# Refining an antibody against a Neisseria thioesterase-domain protein

The target, a putative thioesterase domain-containing protein from Neisseria chenwenguii: MNADTVCAQILQDALLRYIPAVRTLGIRVLTADPRSVSLLLPLAENANHHTLFGGSSALAATLCGWAMTHLLCPDADGNIVIQNSKIRYLRPAFSDGTVSARITDEAAVAQFHEDFVTKGKAKIDIAVEIRSGGELATAFEGRYVALKR

The starting antibody Fv: VH: DVQLQESGPSLVKPSQTLSLTCSVTGDTEKVKRVSWIRKFPGNRLEYMGYVKDDGFTFYNPSLKSRISITRDTSKNQYYLDLNSVTTEDTATYYCANISNDYWGQGTLVTVSA VL: DIVLTQSPATLSVTPGNSVSLSCRASQSFLLFGHWYQQKSHESPRLLIKYARIRMSGIPSRFRGRGRGTRFRLSINSVETEDFGMYFCQQSFLGRSTFGGGTKLEIK

The site combines a hydrophobic patch (Cys7, Ile10, Leu71), a loop bearing Pro34 and Arg35, an acidic stretch around Asp75 and Asp77, and a helical face from Glu106 to Val117. Antibody residues are marked VH or VL, and unmarked residues are the target's. Numbering is sequential along each chain.

All structures and binding effects here are a model's predictions, plausible perhaps, but not measured. Each variant is made from, and compared with, the best design so far, called the incumbent.

## 1. VL leucine 31 to methionine, VL lysine 49 to arginine

VL Leu31 grazes Pro34, while VL Lys49 pairs with Asp75 and rests on Val117. Is there any binding benefit from methionine and arginine here?

Neither benefit nor harm is predicted, so the starting design stays. VL Met31 meets Arg35, and VL Arg49 repeats the lysine's contacts. Elsewhere, VH Asp54 loses its salt bridge to Arg17.

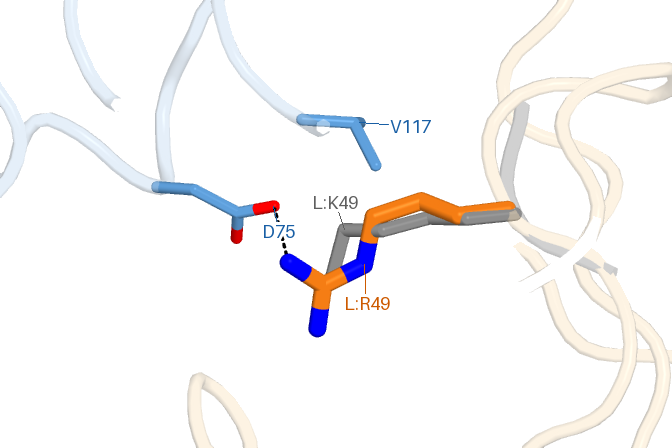
VL lysine 49 (gray) to arginine (orange), with the target's Asp75 and Val117 in blue. In every panel, a dashed line is a polar contact in that particular model; the text goes by what most predictions agree on, which may be fewer bonds.

## 2. VH asparagine 100 to glutamine

VH Asn100 hydrogen-bonds to Lys148. Is the longer glutamine affinity-enhancing, affinity-reducing or affinity-neutral?

It is predicted to be neutral and is not kept. VH Gln100 finds no lasting partner, which suggests that the hydrogen bond contributes little.

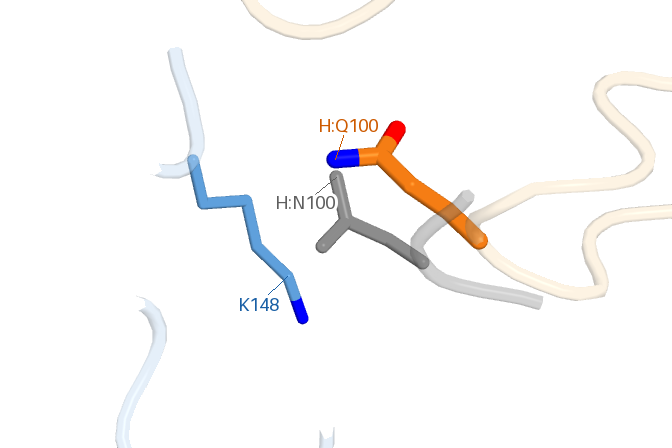
VH asparagine 100 to glutamine, beside Lys148.

## 3. VL phenylalanine 29 to tryptophan, VL phenylalanine 92 to tyrosine

VL Phe29 brushes Pro34, and VL Phe92 lies against Cys7, Asp33, Pro34 and Leu71. How should a variant with larger aromatics rank against the incumbent?

It ranks level in predicted binding and is set aside. VL Trp29 contacts Ala3 and Pro34, but VL Tyr92 keeps only Cys7, so gains and losses may cancel.

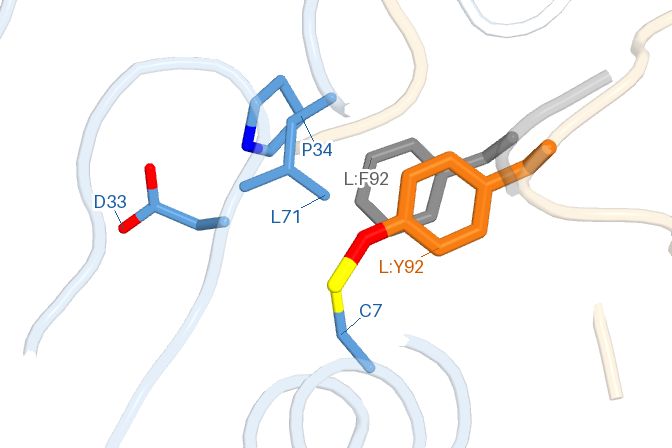
VL phenylalanine 92 to tyrosine, with Cys7, Asp33, Pro34 and Leu71.

## 4. VL leucine 30 to phenylalanine, VL isoleucine 53 to valine

VL Leu30 touches Arg35, and VL Ile53 sits on His113, Glu114 and Val117. True or false: these substitutions boost affinity?

True, predicted affinity goes up, and both are carried forward. VL Phe30 keeps Arg35 and reaches Ile103, Glu106 and Val109, while VL Val53 retains the isoleucine's partners. Nearby, VL Leu31 and VL Phe32 also gain packing. The broad ring is the likelier cause, although neither substitution is tested alone.

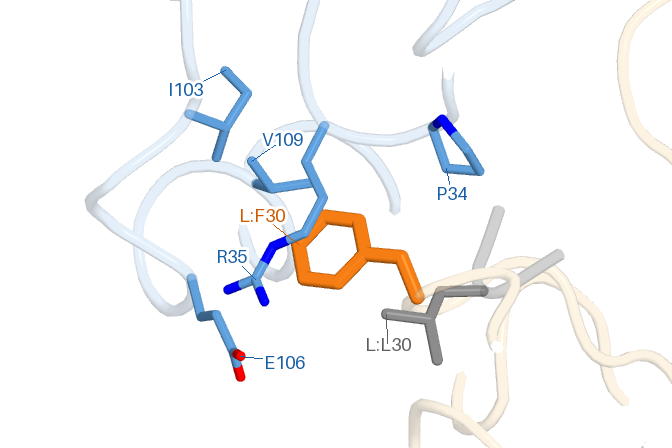
VL leucine 30 to phenylalanine, with Pro34, Arg35, Ile103, Glu106 and Val109.

## 5. VL leucine 31 to arginine, VL phenylalanine 92 to leucine

VL Leu31 now contacts Val109, Ala110 and His113, while VL Phe92 covers Cys7, Ala32 to Pro34, and Leu71. How do these substitutions change engagement?

Modelled engagement is about the same, and the incumbent stays. VL Arg31 forms a salt bridge with Glu106 but approaches the similarly charged Arg35, and VL Leu92 holds only Pro34. Repulsion and lost packing may offset the new bridge.

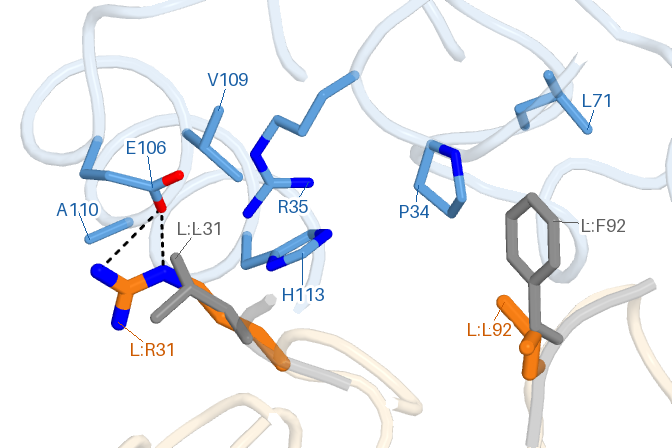
VL leucine 31 to arginine and VL phenylalanine 92 to leucine, near Pro34, Arg35, Leu71 and Glu106.

## 6. VL leucine 93 to phenylalanine

VL Leu93, in CDR-L3, nestles against Cys7, Ile10 and Leu71. Does an aromatic ring bring any benefit?

No benefit is predicted, and no harm, so leucine stays. VL Phe93 adds Leu11, His70 and Pro74. The patch seems to accept a larger hydrophobic group without rewarding the extra contact.

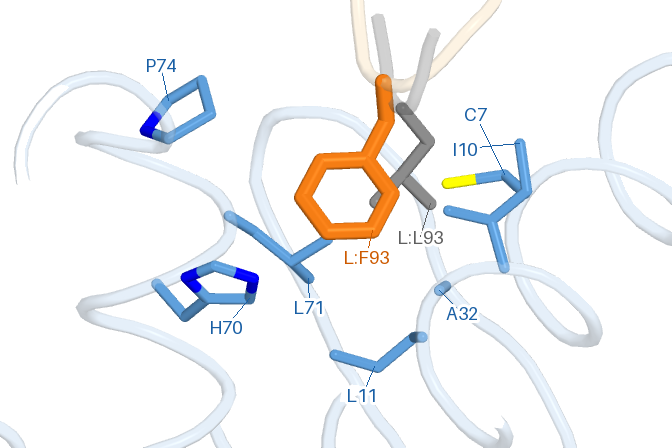
VL leucine 93 to phenylalanine, near Cys7, Ile10, Leu11, His70, Leu71 and Pro74.

## 7. VL leucine 93 to glutamate

The same leucine, on Cys7, Ile10 and Leu71, now becomes an acid. Does that enhance affinity, reduce it or leave it alone?

It sharply reduces predicted affinity and is discarded. VL Glu93 still meets Cys7 and Ile10 but loses Leu71. The likely cost is stripping water from a charged group on a nonpolar surface.

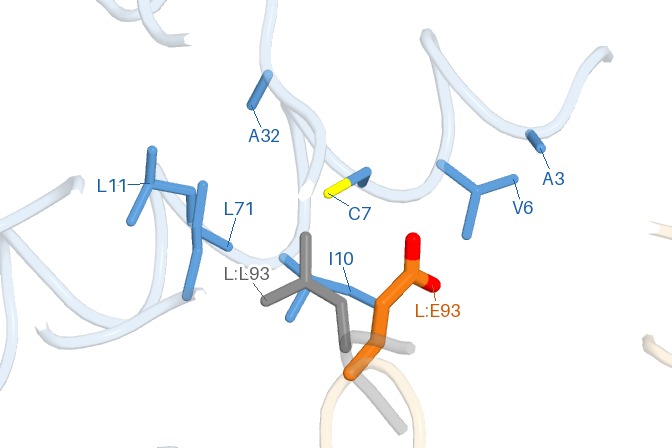
VL leucine 93 to glutamate, near Cys7, Ile10, Leu11 and Leu71.

## 8. VH isoleucine 98 to arginine, VL phenylalanine 29 to leucine

VH Ile98, in CDR-H3, has no consistent target contact, and VL Phe29 leans on Pro34. Where does this variant rank?

It ranks above the incumbent in predicted binding and replaces it. VH Arg98 forms a salt bridge with Asp77, touches Asp75 and hydrogen-bonds to the Pro74 backbone, whereas VL Leu29 only skims Pro34. A long cation reaching the acidic stretch plausibly explains the gain, but the two effects cannot be separated.

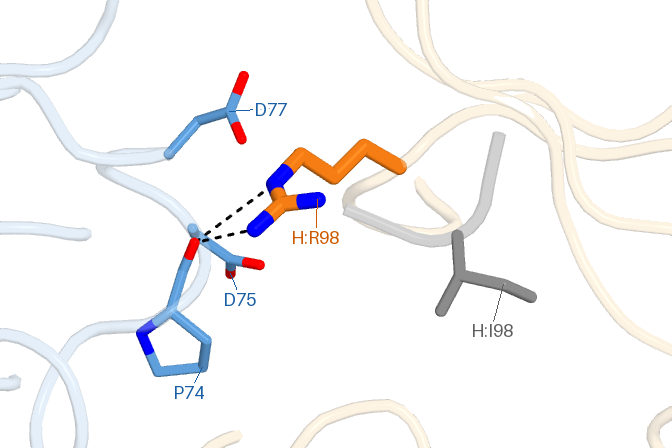
VH isoleucine 98 to arginine, with Pro74, Asp75 and Asp77.

## 9. VH phenylalanine 56 to tyrosine

VH Phe56, in CDR-H2, rests against Arg17. True or false: adding a hydroxyl raises affinity?

False, computed affinity stays level, and phenylalanine remains. VH Tyr56 also rests on Arg17, and its hydroxyl apparently finds no target partner.

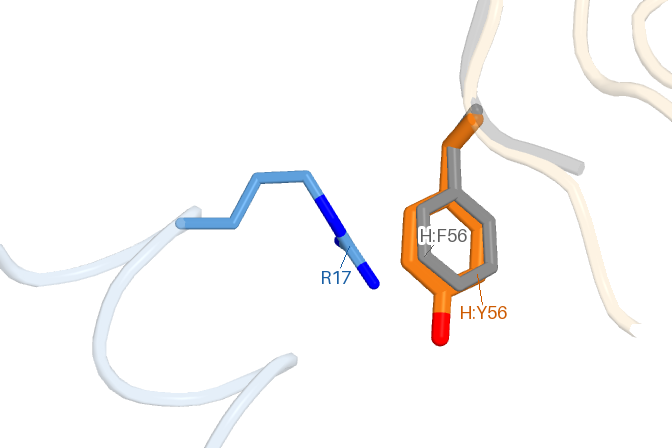
VH phenylalanine 56 to tyrosine, beside Arg17.

## 10. VL phenylalanine 32 to leucine

VL Phe32, in CDR-L1, touches Pro34, Leu72 and His113. What does a smaller side chain do to engagement?

It strengthens predicted engagement, giving a new incumbent. VL Leu32 contacts Pro74 instead. VH Lys52 gains packing on Asp77, and VH Arg98 trades its Asp77 salt bridge for a hydrogen bond to the Asp75 backbone. Less bulk may let the interface settle better, though the contacts give no clear explanation.

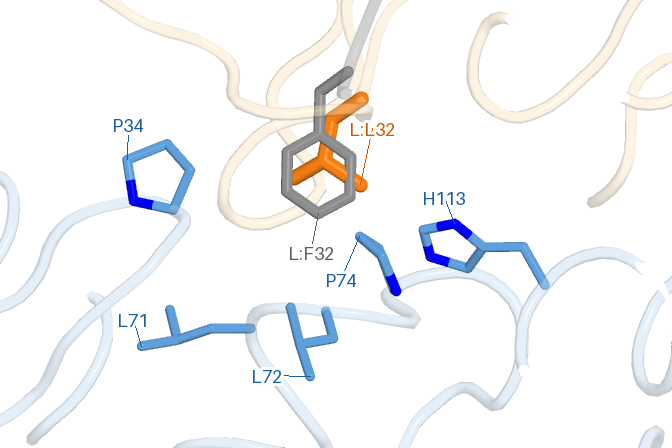
VL phenylalanine 32 to leucine, near Pro34, Leu72, Pro74 and His113.

## 11. VL serine 91 to valine

VL Ser91 scarcely reaches Pro74. Is anything gained from valine?

The prediction shows neither gain nor loss, so serine stays. VL Val91 makes equally faint contact, probably too little for its hydrophobicity to matter.

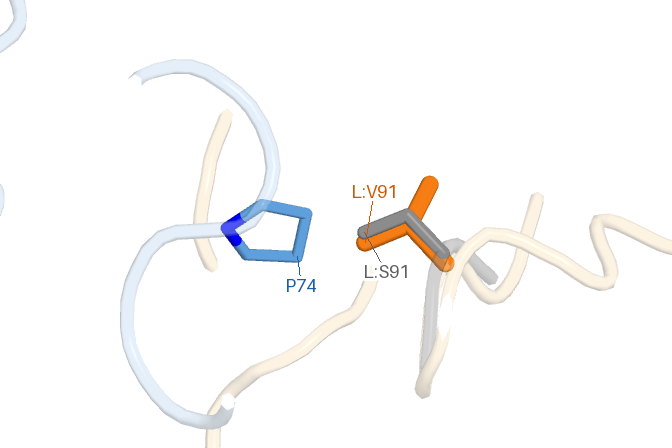
VL serine 91 to valine, beside Pro74.

## 12. VH lysine 52 to arginine

VH Lys52 forms a salt bridge with Asp77, close to the positive Arg17 and Arg149. Is arginine enhancing, reducing or neutral for affinity?

It is neutral in the model and is not adopted. VH Arg52 keeps the bridge and hydrogen-bonds to Tyr18, but remains near Arg149. Either cation appears to serve.

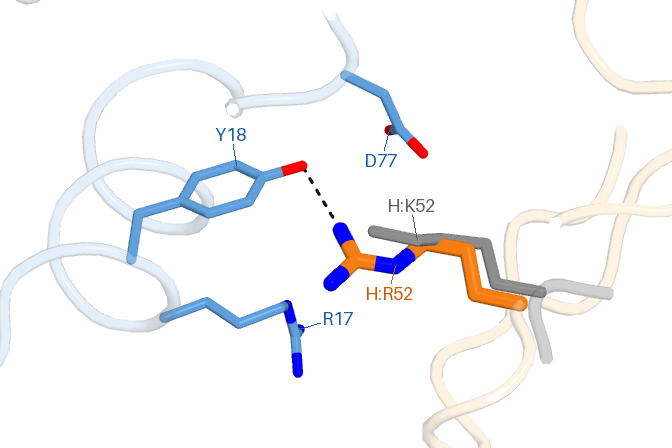
VH lysine 52 to arginine, with Arg17, Tyr18 and Asp77.

## 13. VL leucine 32 to tryptophan, VL leucine 93 to asparagine

VL Leu32 sits on Pro74, and VL Leu93 on Cys7, Ile10, Leu11 and Leu71. How does this variant rank against the incumbent?

It falls far below in predicted binding and is dropped. VL Trp32 shifts to Leu71 and Leu72, while VL Asn93 loses Leu11 and Leu71. Polarity on the hydrophobic patch is a likely cause, as in variant 7, but the bulky tryptophan may share the blame.

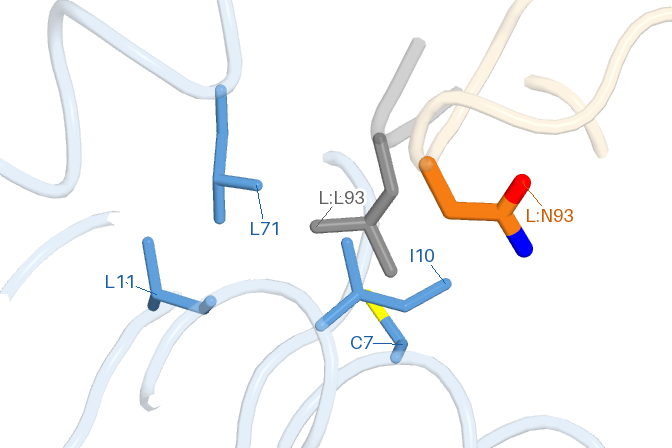
VL leucine 93 to asparagine, with Cys7, Ile10, Leu11 and Leu71.

## 14. VH arginine 98 to leucine, VL phenylalanine 30 to leucine

VH Arg98 engages Asp75 and Asp77, while VL Phe30 spans Pro34, Arg35, Leu72, Ile103, Glu106 and Val109. True or false: leucine at both positions boosts affinity?

False, predicted affinity stays level, and the incumbent stands. VH Leu98 loses steady contact, and VL Leu30 keeps only Pro34 and Glu106. New contacts from VH Ser99 to Asp75 and VH Asn100 to Lys148 may compensate. Neither replaced residue looks indispensable.

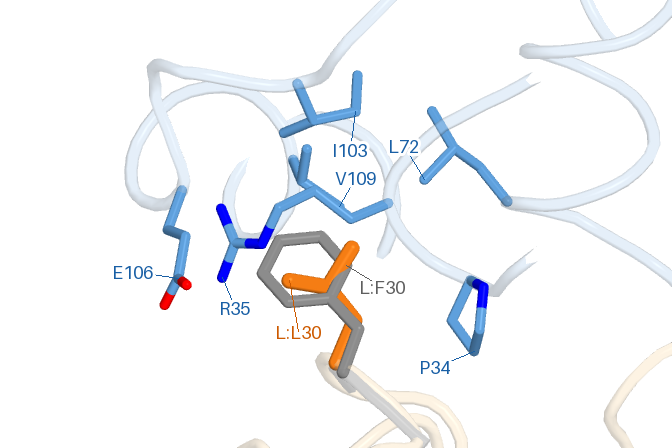
VL phenylalanine 30 to leucine, with Pro34, Arg35, Leu72, Ile103, Glu106 and Val109.

## 15. VL leucine 32 to phenylalanine, VL phenylalanine 92 to tryptophan

VL Leu32 touches Pro74, and VL Phe92 covers Cys7, Asp33, Pro34 and Leu71. How does enlarging both change engagement?

It weakens predicted engagement, so neither is kept. VL Trp92 preserves those contacts and hydrogen-bonds to the Leu71 backbone. VL Phe32 returns to Pro34, Leu72 and His113, and VL Tyr50 loses some contact with Asp75. Undoing variant 10 could account for the decline, leaving tryptophan's own effect uncertain.

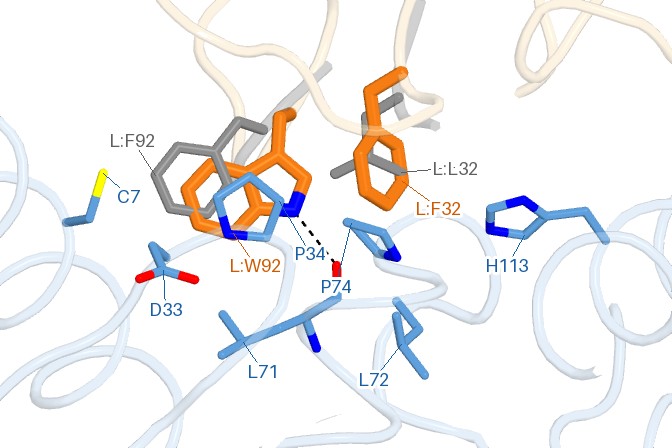
VL leucine 32 to phenylalanine and VL phenylalanine 92 to tryptophan, near Cys7, Pro34, Leu71, Pro74 and His113.

## What the predictions favor

The best design is variant 10: VH: DVQLQESGPSLVKPSQTLSLTCSVTGDTEKVKRVSWIRKFPGNRLEYMGYVKDDGFTFYNPSLKSRISITRDTSKNQYYLDLNSVTTEDTATYYCANRSNDYWGQGTLVTVSA VL: DIVLTQSPATLSVTPGNSVSLSCRASQSLFLLGHWYQQKSHESPRLLIKYARVRMSGIPSRFRGRGRGTRFRLSINSVETEDFGMYFCQQSFLGRSTFGGGTKLEIK

It carries VH Arg98 with VL Leu29, VL Phe30, VL Leu32 and VL Val53. Its predicted binding is far better than the starting design's, and its interface is modelled with confidence.

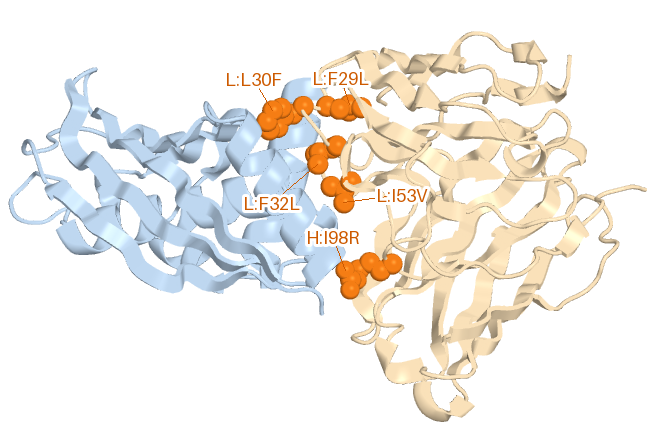
The final complex, with the target pale blue, the antibody pale orange and the substituted side chains as orange spheres.

The predictions most clearly favor a hydrophobic residue, leucine or phenylalanine, at VL 93 against Cys7, Ile10 and Leu71, and leucine over phenylalanine at VL 32 beside Pro74. A ring at VL 30 and arginine at VH 98 accompany improvements, although leucines at both together do about as well.

In the model, the acidic stretch pairs with cations, VL Lys49 and VH Lys52, and arginine is tolerated at either. VL Tyr50, VL Val53 and VL Met55 cover the helix around Val117, and VL Phe92 links the hydrophobic patch to Pro34, though none is tested alone.

The predictions argue against an acid at VL 93, probably against other polar groups there, and against bulky aromatics at VL 32. Extra contacts alone do not ensure better predicted binding.